Mutations in a minibinder against a gammaproteobacterial acetyltransferase

The binder covers a largely nonpolar surface of an acetyltransferase from Gammaproteobacteria, where the start of the target chain lies among strands, loops and short helical stretches. All structures and binding effects described here come from computation rather than measurement.

Target sequence: MFLKETRTGDLVDVIDMGSLINPFTRQVDVQYQSGEDLADPVTIDKQNLAFPSGEQLPECWINGYYRFKQG

Starting binder, 89 residues: SLVEKIFSGMSEKEIEKLFLKIAKILYPFYAKAFKKIGPGSAPITNKLIVHQVKASIKAFLAKRFKSKKAFKKAMKILDKVLKENFGLN

Predicted complex (target, then binder):
């Protein structure tokens, strides 16, 4: 699944969807989709990612404690 | 690459038909992928799915086109196809 790095607008491909949707995993392994040679996978923070549409990732993918959040 | 050479031998209408065929395969694939991972706190929208389709095709072609002019032309055709057939805005 493709995501966008919010700071740069760079397109990345998610290697493991299980890690992406797991609310107790803050980071995910991605592969940058530059027009150059195949990039090695890197680990980045989910907080720096959005959908290619610009929409934010669901909070339940980022924070396993969202249900215990005080007001 | 071979993909860039194939595109250079195609008319605009032939490229449109190819993109439509690919998009018709990718759209239900990404719709199913979003359903499998659940809606989370946000609804699964047409915009969300169509932008995944565009991102997939763009990433594939970006690695295989050496000419920036040819790539930009192909992307304009893709945007037209997605807007006309899938409502990309």
């Amino acid at each position: 699944m493709f995501l966008k790095e919010t700071r740069t607008g760079d397109l990345v491909d998610v290697i493991d969807m299980g890690s992406l949707i797991n609310p107790f995993t803050r980071q995910v392994d991605v592969q940058y989709q530059s027009g150059e040679d195949l990039a090695d996978p890197v680990t980045i923070d989910k907080q720096n990612l959005a959908f290619p549409s610009g929409e934010q990732l669901p909070e339940c993918w980022i924070n396993g404690y969202y249900r215990f959040k005080q007001g | 690459s071979l993909v860039e050479k194939i595109f250079s031998g195609m008319s605009e209408k032939e490229i449109e038909k190819l993109f439509l065929k690919i998009a018709k395969i990718l759209y239900p694939f990404y719709a199913k992928a979003f359903k499998k991972i659940g809606p989370g706190s946000a609804p699964i929208t047409n915009k969300l799915i169509v932008h995944q389709v565009k991102a997939s095709i763009k990433a594939f072609l970006a690695k295989r086109f050496k000419s920036k002019k040819a790539f930009k032309k192909a992307m304009k055709i893709l945007d037209k196809v997605l807007k006309e057939n899938f409502g990309l805005n």

At the start, binder helix 2 sets Phe34 and Ile37 against target Met1, Met17, Ile21, Phe51 and Trp61. Binder helix 3 runs across target Phe2, Leu11, Gln33 and the loop from Phe51 to Ser53. Each step mutates the best design so far, and mutations carry forward only where stated.

Step 1. Helix 2 takes lysine in place of Leu20, which has no lasting contact with the target. Predicted affinity is much lower, and no reliable bound arrangement emerges. Interface contacts do not explain this; the leucine may support the binder's own fold.

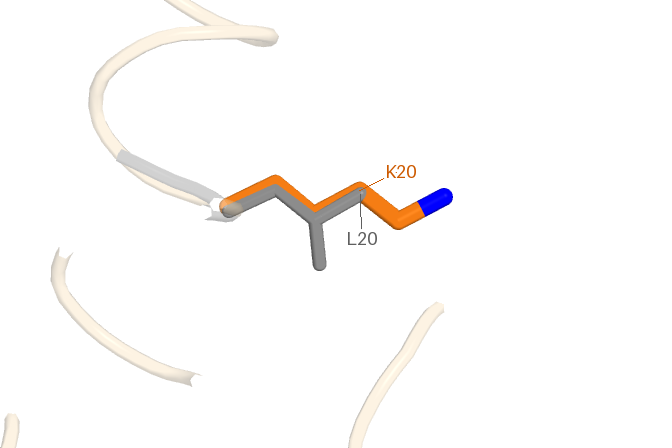
Lysine in place of Leu20, with the old side chain gray and the new one orange; target residues, blue in other close-ups, are too distant to appear. The close-ups each come from a single predicted structure, whose polar contacts are dashed; the text counts only contacts that most of the models share.

Step 2. The loop after helix 2 takes leucine in place of Gly38, which makes no persistent target contact. The mutation is computed to be strongly favorable and is kept. Leu38 rests against target Phe51, Pro58 and Trp61, probably covering a hydrophobic patch that glycine leaves open. Binder Pro39 now meets target Pro58 and Cys60, while binder Ile37 leaves target Met1 and gains a hydrogen bond from its backbone to target Trp61.

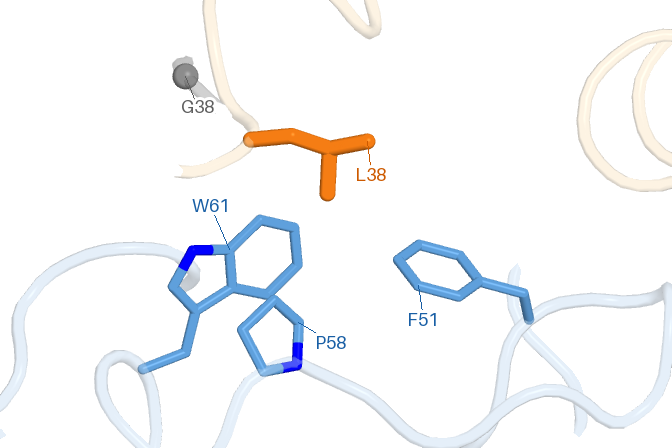
Leucine in place of Gly38, with target Phe51, Pro58 and Trp61.

Step 3. Alanine in place of Phe34 comes with glycine in place of Ala55. Phe34 touches target Met1 and Phe51, and Ala55 touches target Phe2, Leu11 and Pro52. Predicted affinity is far lower, and the binder's placement becomes uncertain. Both mutations remove nonpolar surface, and glycine may loosen helix 3, but their effects cannot be separated.

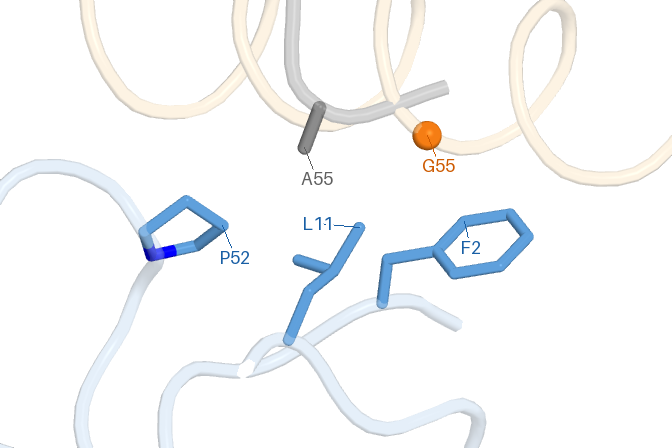
Glycine in place of Ala55, with target Phe2, Leu11 and Pro52.

Step 4. Helix 3 takes leucine in place of Gln52, which touches target Met1 and Phe2 and hydrogen-bonds to the Phe2 backbone. This is computed to be strongly unfavorable, with no well-defined complex. Leucine is similar in size but lacks the amide, so it probably leaves a target backbone group without a partner.

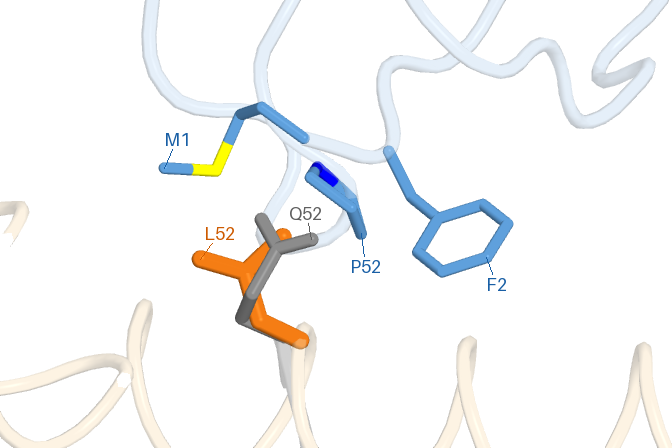
Leucine in place of Gln52, with target Met1, Phe2 and Pro52.

Step 5. The mutation is isoleucine in place of His51, a helix 3 residue lying against target Pro52 and Ser53. Predicted affinity is much lower, and the binder finds no dependable position. A branched, nonpolar side chain may fit this partly polar loop less well than a flat, polar ring.

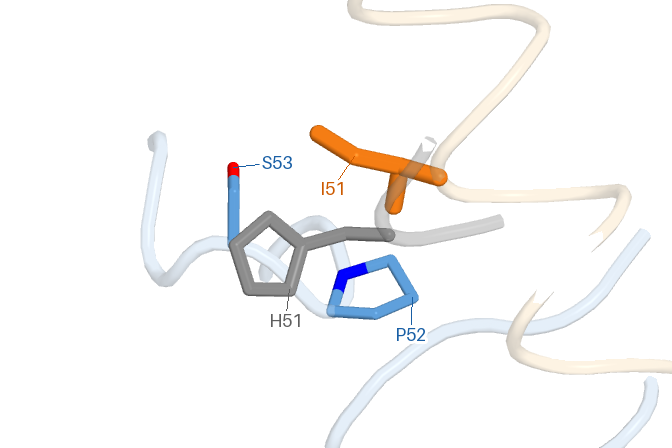
Isoleucine in place of His51, with target Pro52 and Ser53.

Step 6. Methionine in place of His51 is paired with lysine in place of Phe65. His51 meets target Pro52 and Ser53, while Phe65, in a loop, has no regular target partner. The pair is computed to be highly unfavorable and leaves the binding mode unresolved. Losing the histidine ring is a plausible cause given step 5, though losing Phe65 could also disturb the fold.

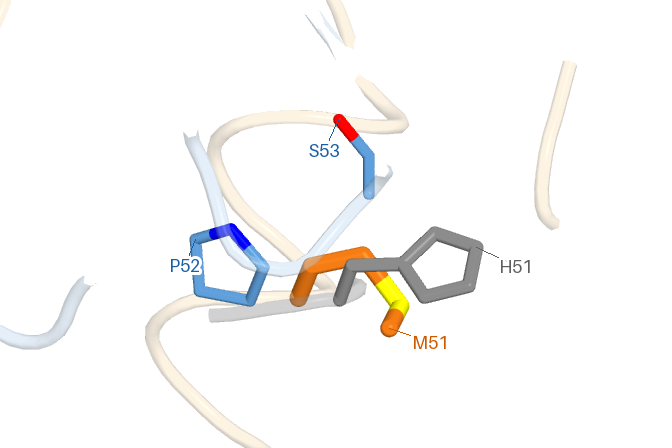
Methionine in place of His51, with target Pro52 and Ser53.

Step 7. Helix 3 takes leucine in place of both Ala59, which touches target Phe2 and Gln33, and Ala62, which grazes target Gly35. Predicted affinity is lower. Leu59 keeps those partners and adds target Leu11, while Leu62 brushes target Gln33. The contacts offer no clear explanation, although extra bulk may keep the helix from sitting closely.

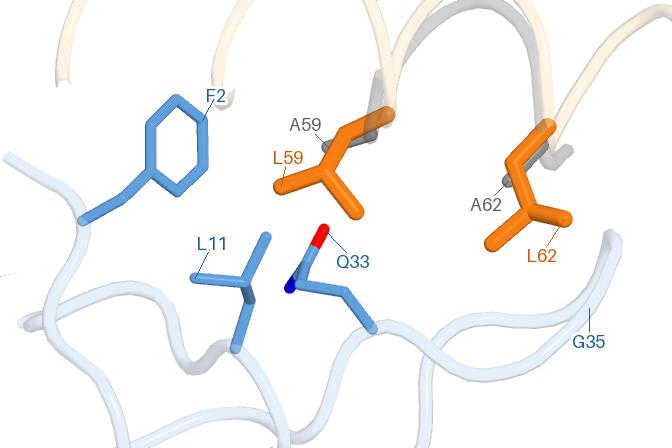
Leucines in place of Ala59 and Ala62, with target Phe2, Leu11, Gln33 and Gly35.

Step 8. The loop between helices 2 and 3 takes tyrosine in place of Ala42, which has no lasting target contact. Predicted affinity is higher, and Tyr42 carries forward. It lies against target Phe51 and Pro58 and hydrogen-bonds to the backbone of target Gln56. It probably helps by extending the hydrophobic cover beside binder Leu38 while adding a polar anchor.

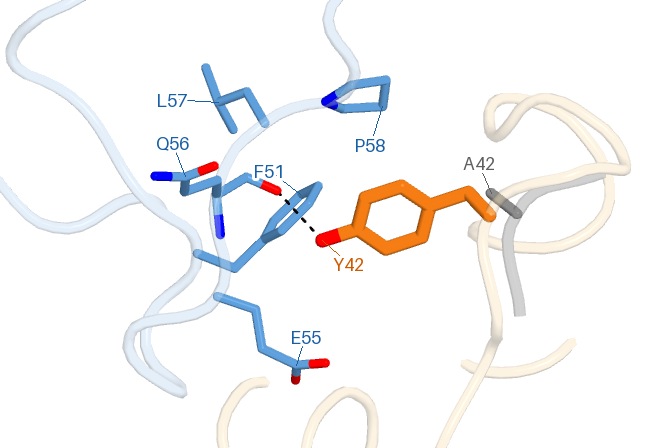
Tyrosine in place of Ala42, with target Phe51, Gln56 and Pro58.

Step 9. Isoleucine in place of Leu38 accompanies aspartate in place of Gln52. Leu38 covers target Phe51, Pro58 and Trp61; Gln52 touches target Met1 and Pro52 and hydrogen-bonds to the target Phe2 backbone. The combination is computed to be strongly unfavorable, and no trustworthy complex forms. Isoleucine's branching may spoil the fit, or the short, charged aspartate may bury poorly.

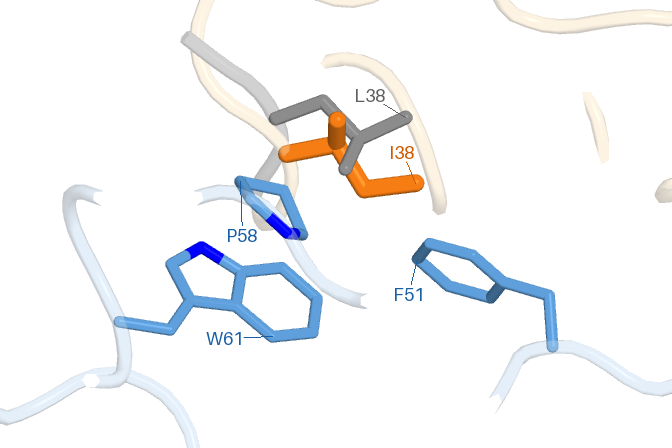
Isoleucine in place of Leu38, with target Phe51, Pro58 and Trp61.

Step 10. Helix 3 takes leucine in place of Lys63, which hydrogen-bonds to target Gln33. Predicted affinity is far lower. Leu63 holds no stable contact with the target, suggesting that this position needs the reach and polar tip that lysine supplies.

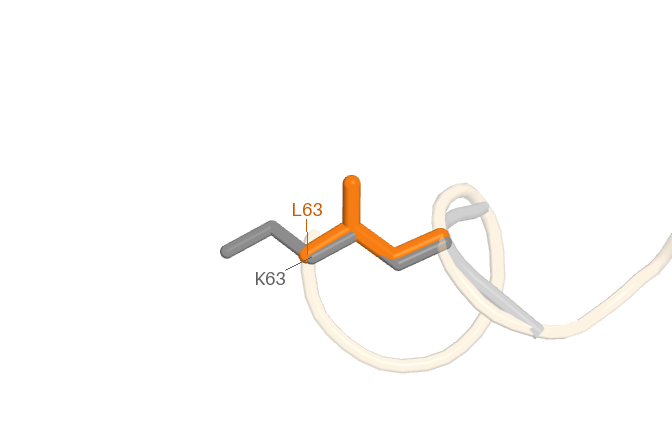
Leucine in place of Lys63, with no target residue near enough to draw.

Step 11. Arginine in place of Phe34 is combined with tryptophan in place of Tyr42. Phe34 meets target Met1 and Phe51; Tyr42 meets target Phe51 and Pro58 and hydrogen-bonds to the target Gln56 backbone. The pair is computed to be very unfavorable, leaving the bound geometry uncertain. Either could be responsible: arginine brings charge to a nonpolar patch, and tryptophan is bulkier and lacks the hydroxyl.

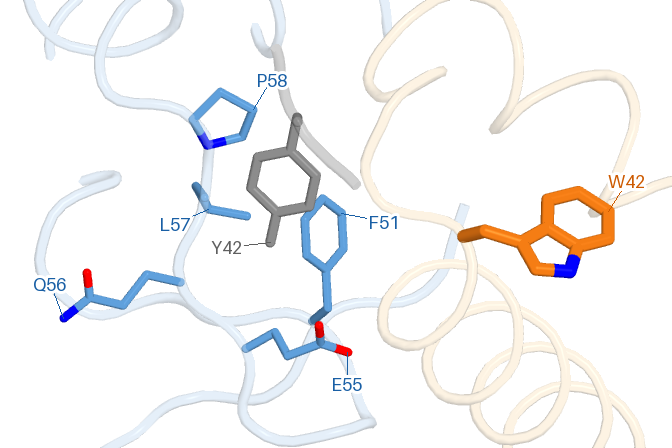
Tryptophan in place of Tyr42, with target Phe51, Gln56 and Pro58.

Step 12. Helix 2 takes arginine in place of Ile37, which sits against target Met17 and Trp61. Predicted affinity is much lower, and the binder cannot be placed reliably. A long, charged side chain is probably a poor match for these hydrophobic neighbors.

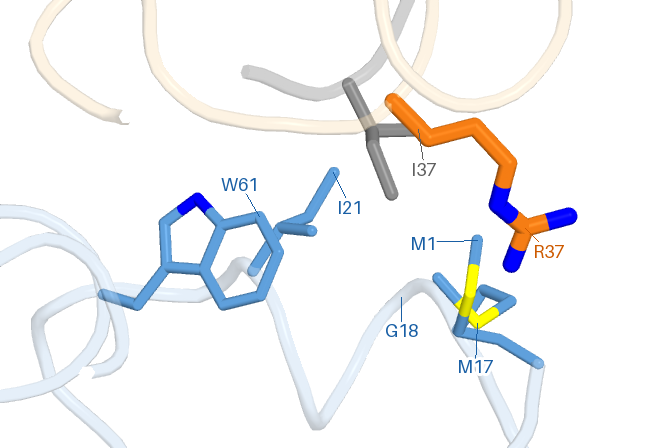
Arginine in place of Ile37, with target Met1, Met17, Ile21 and Trp61.

Step 13. Helix 3 takes glutamine in place of both Lys47, which touches target Ser53, and Lys58, which has no persistent target contact. The pair is computed to be favorable, and both are kept. Gln47 skims target Ser53 and Glu55, and Gln58 rests on target Leu11. Binder Thr45 and the backbone of binder Leu48 gain hydrogen bonds to target Glu55. Closer seating may explain the gain, but neither mutation can be credited alone.

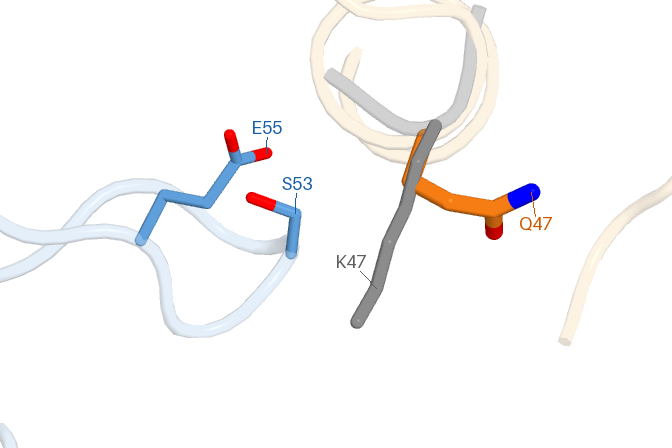
Glutamine in place of Lys47, with target Ser53 and Glu55.

Step 14. The mutation is phenylalanine in place of Gln52, which now touches target Met1, Phe2 and Pro52 and still hydrogen-bonds to the Phe2 backbone. Predicted affinity is far lower, with no settled binding mode. As in step 4, nonpolar surface apparently cannot substitute for the amide.

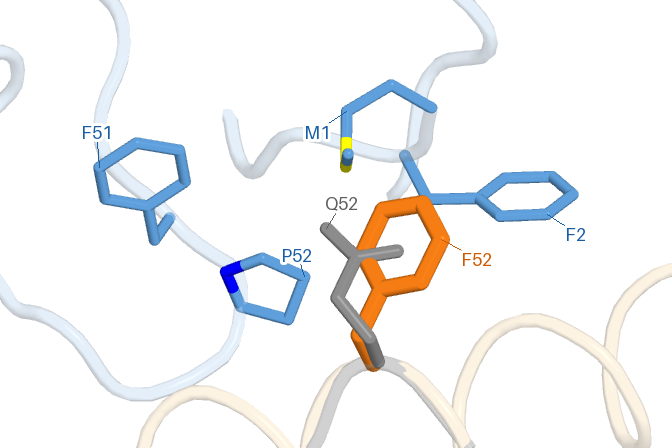
Phenylalanine in place of Gln52, with target Met1, Phe2, Phe51 and Pro52.

Step 15. Helix 3 takes lysine in place of His51, which meets target Pro52 and Ser53, and isoleucine in place of Ser56, which meets target Phe2. This is computed to be unfavorable. Both positions keep their partners, but binder Ile37 loses target Met17, binder Gln52 loses target Pro52, and binder Leu48 loses its hydrogen bond to target Glu55. One or both mutations may shift the binder on the surface.

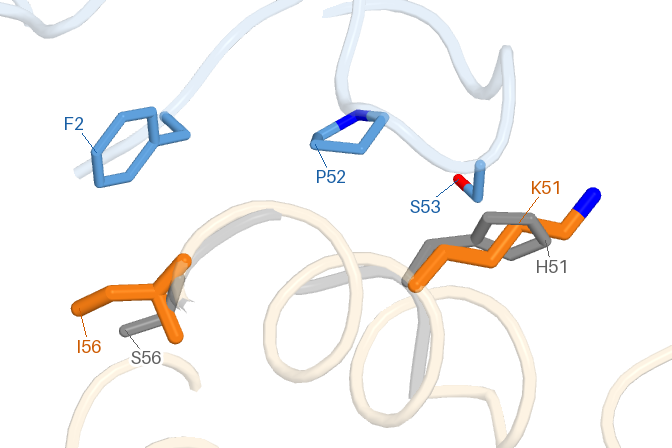
Lysine in place of His51 and isoleucine in place of Ser56, with target Phe2, Pro52 and Ser53.

Step 16. This step puts tryptophan in place of Gln52, the neighbor of target Met1, Phe2 and Pro52 and hydrogen-bond partner of the Phe2 backbone. Predicted affinity is much lower, and the complex is poorly defined. Tryptophan can donate a hydrogen bond, but its large, rigid ring probably cannot reproduce glutamine's geometry.

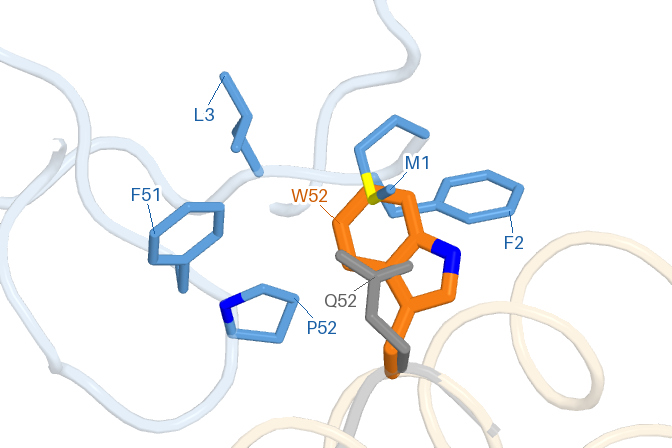
Tryptophan in place of Gln52, with target Met1, Phe2, Leu3, Phe51 and Pro52.

Step 17. The binder loop takes alanine in place of Tyr42, which touches target Phe51 and Pro58 and hydrogen-bonds to the target Gln56 backbone. The mutation is computed to be unfavorable. Ala42 keeps none of these contacts, supporting the inference from step 8 that the tyrosine side chain contributes directly.

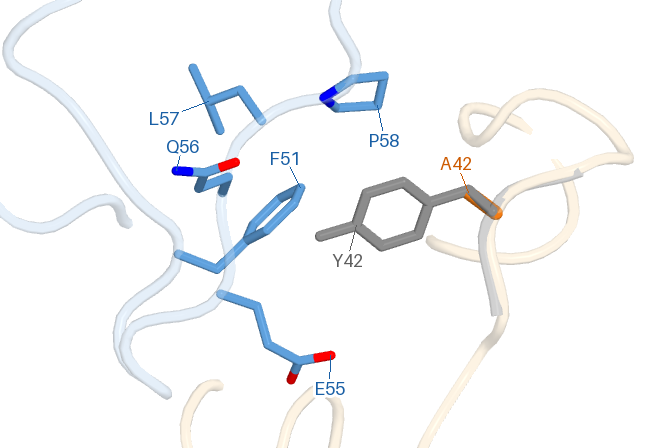
Alanine in place of Tyr42, with target Phe51, Gln56 and Pro58.

Step 18. Valine in place of Thr45 comes with asparagine in place of Gln52. Thr45, in the loop, hydrogen-bonds to target Glu55; Gln52 touches target Met1, Phe2 and Pro52 and bonds to the Phe2 backbone. Predicted affinity is far lower. Val45 has no stable partner, and Asn52 keeps the hydrogen bond but loses the packing. Binder Leu38 and Tyr42 leave target Phe51, and binder Pro39 leaves target Pro58, although binder Ile37 gains target Met1 and Ile21 and binder Ile44 gains target Glu55. Either mutation could drive this apparent shift.

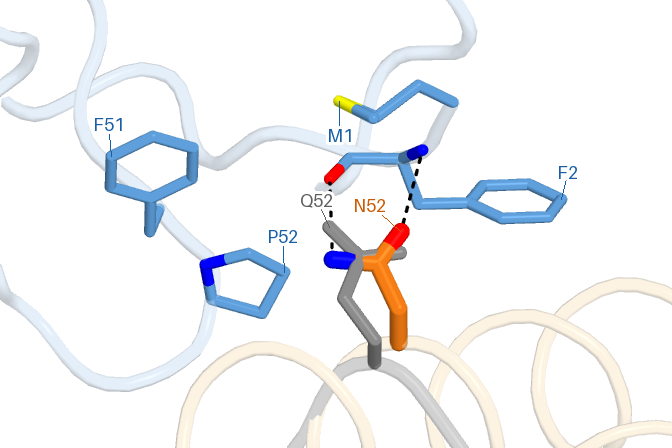
Asparagine in place of Gln52, with target Met1, Phe2, Phe51 and Pro52.

Step 19. Helix 3 takes phenylalanine in place of Gln58, which rests on target Leu11. Predicted affinity is essentially unchanged, so Gln58 stays. Phe58 touches the same leucine, suggesting that this position tolerates a ring but gains little from it.

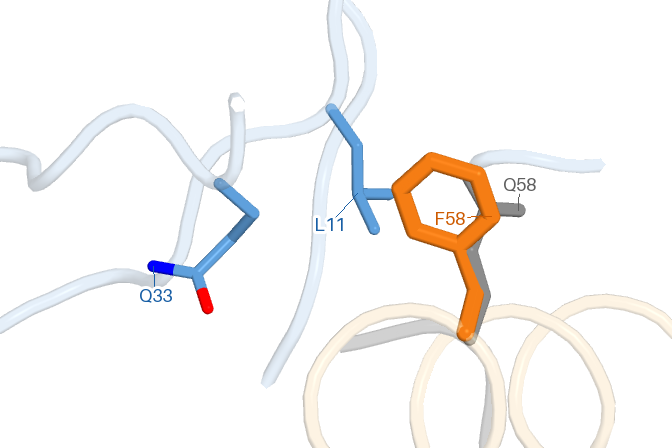
Phenylalanine in place of Gln58, with target Leu11 and Gln33.

The best design overall comes from step 13 and carries Leu38, Tyr42, Gln47 and Gln58. Its predicted affinity is much higher than that of the start, and its interface is modelled with confidence.

Final sequence: SLVEKIFSGMSEKEIEKLFLKIAKILYPFYAKAFKKILPGSYPITNQLIVHQVKASIQAFLAKRFKSKKAFKKAMKILDKVLKENFGLN

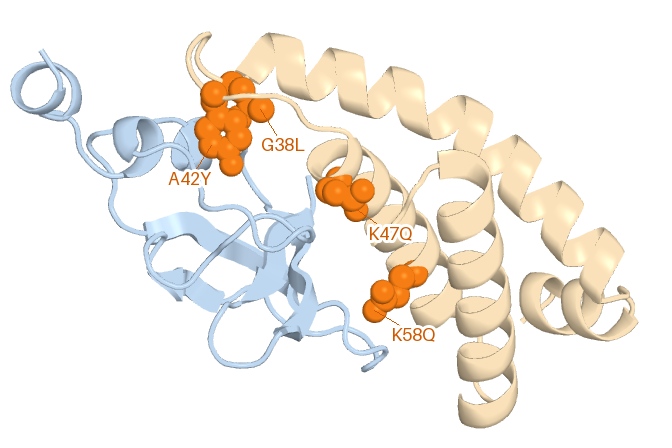
The final complex, with the target pale blue, the binder pale orange and side chains that differ from the start as orange spheres.

Against this target, the predictions favor hydrophobic cover over Phe51, Pro58 and Trp61. Binder Leu38 gives the largest computed gain there, and Tyr42 adds an aromatic ring and a hydrogen bond to the target Gln56 backbone. Binder Phe34, Ile37, Pro39 and Leu48 complete this nonpolar face.

They also favor well-placed polar side chains. Binder position 52 prefers glutamine, which both bonds to the target Phe2 backbone and fills the space beside it, and position 63 prefers lysine to leucine opposite target Gln33. The best design keeps binder His51 against target Pro52 and Ser53, binder Thr45 bonded to target Glu55, and small residues at binder positions 55, 56 and 59 over target Phe2, although Thr45 and the small residues are tested only in paired mutations. Glutamines at binder positions 47 and 58 are favored together over lysines, and 58 also accepts phenylalanine.

The predictions argue against arginine at binder position 37, isoleucine at 51, nonpolar or aromatic replacements at 52, and lysine at 20, even though that position lies away from the interface.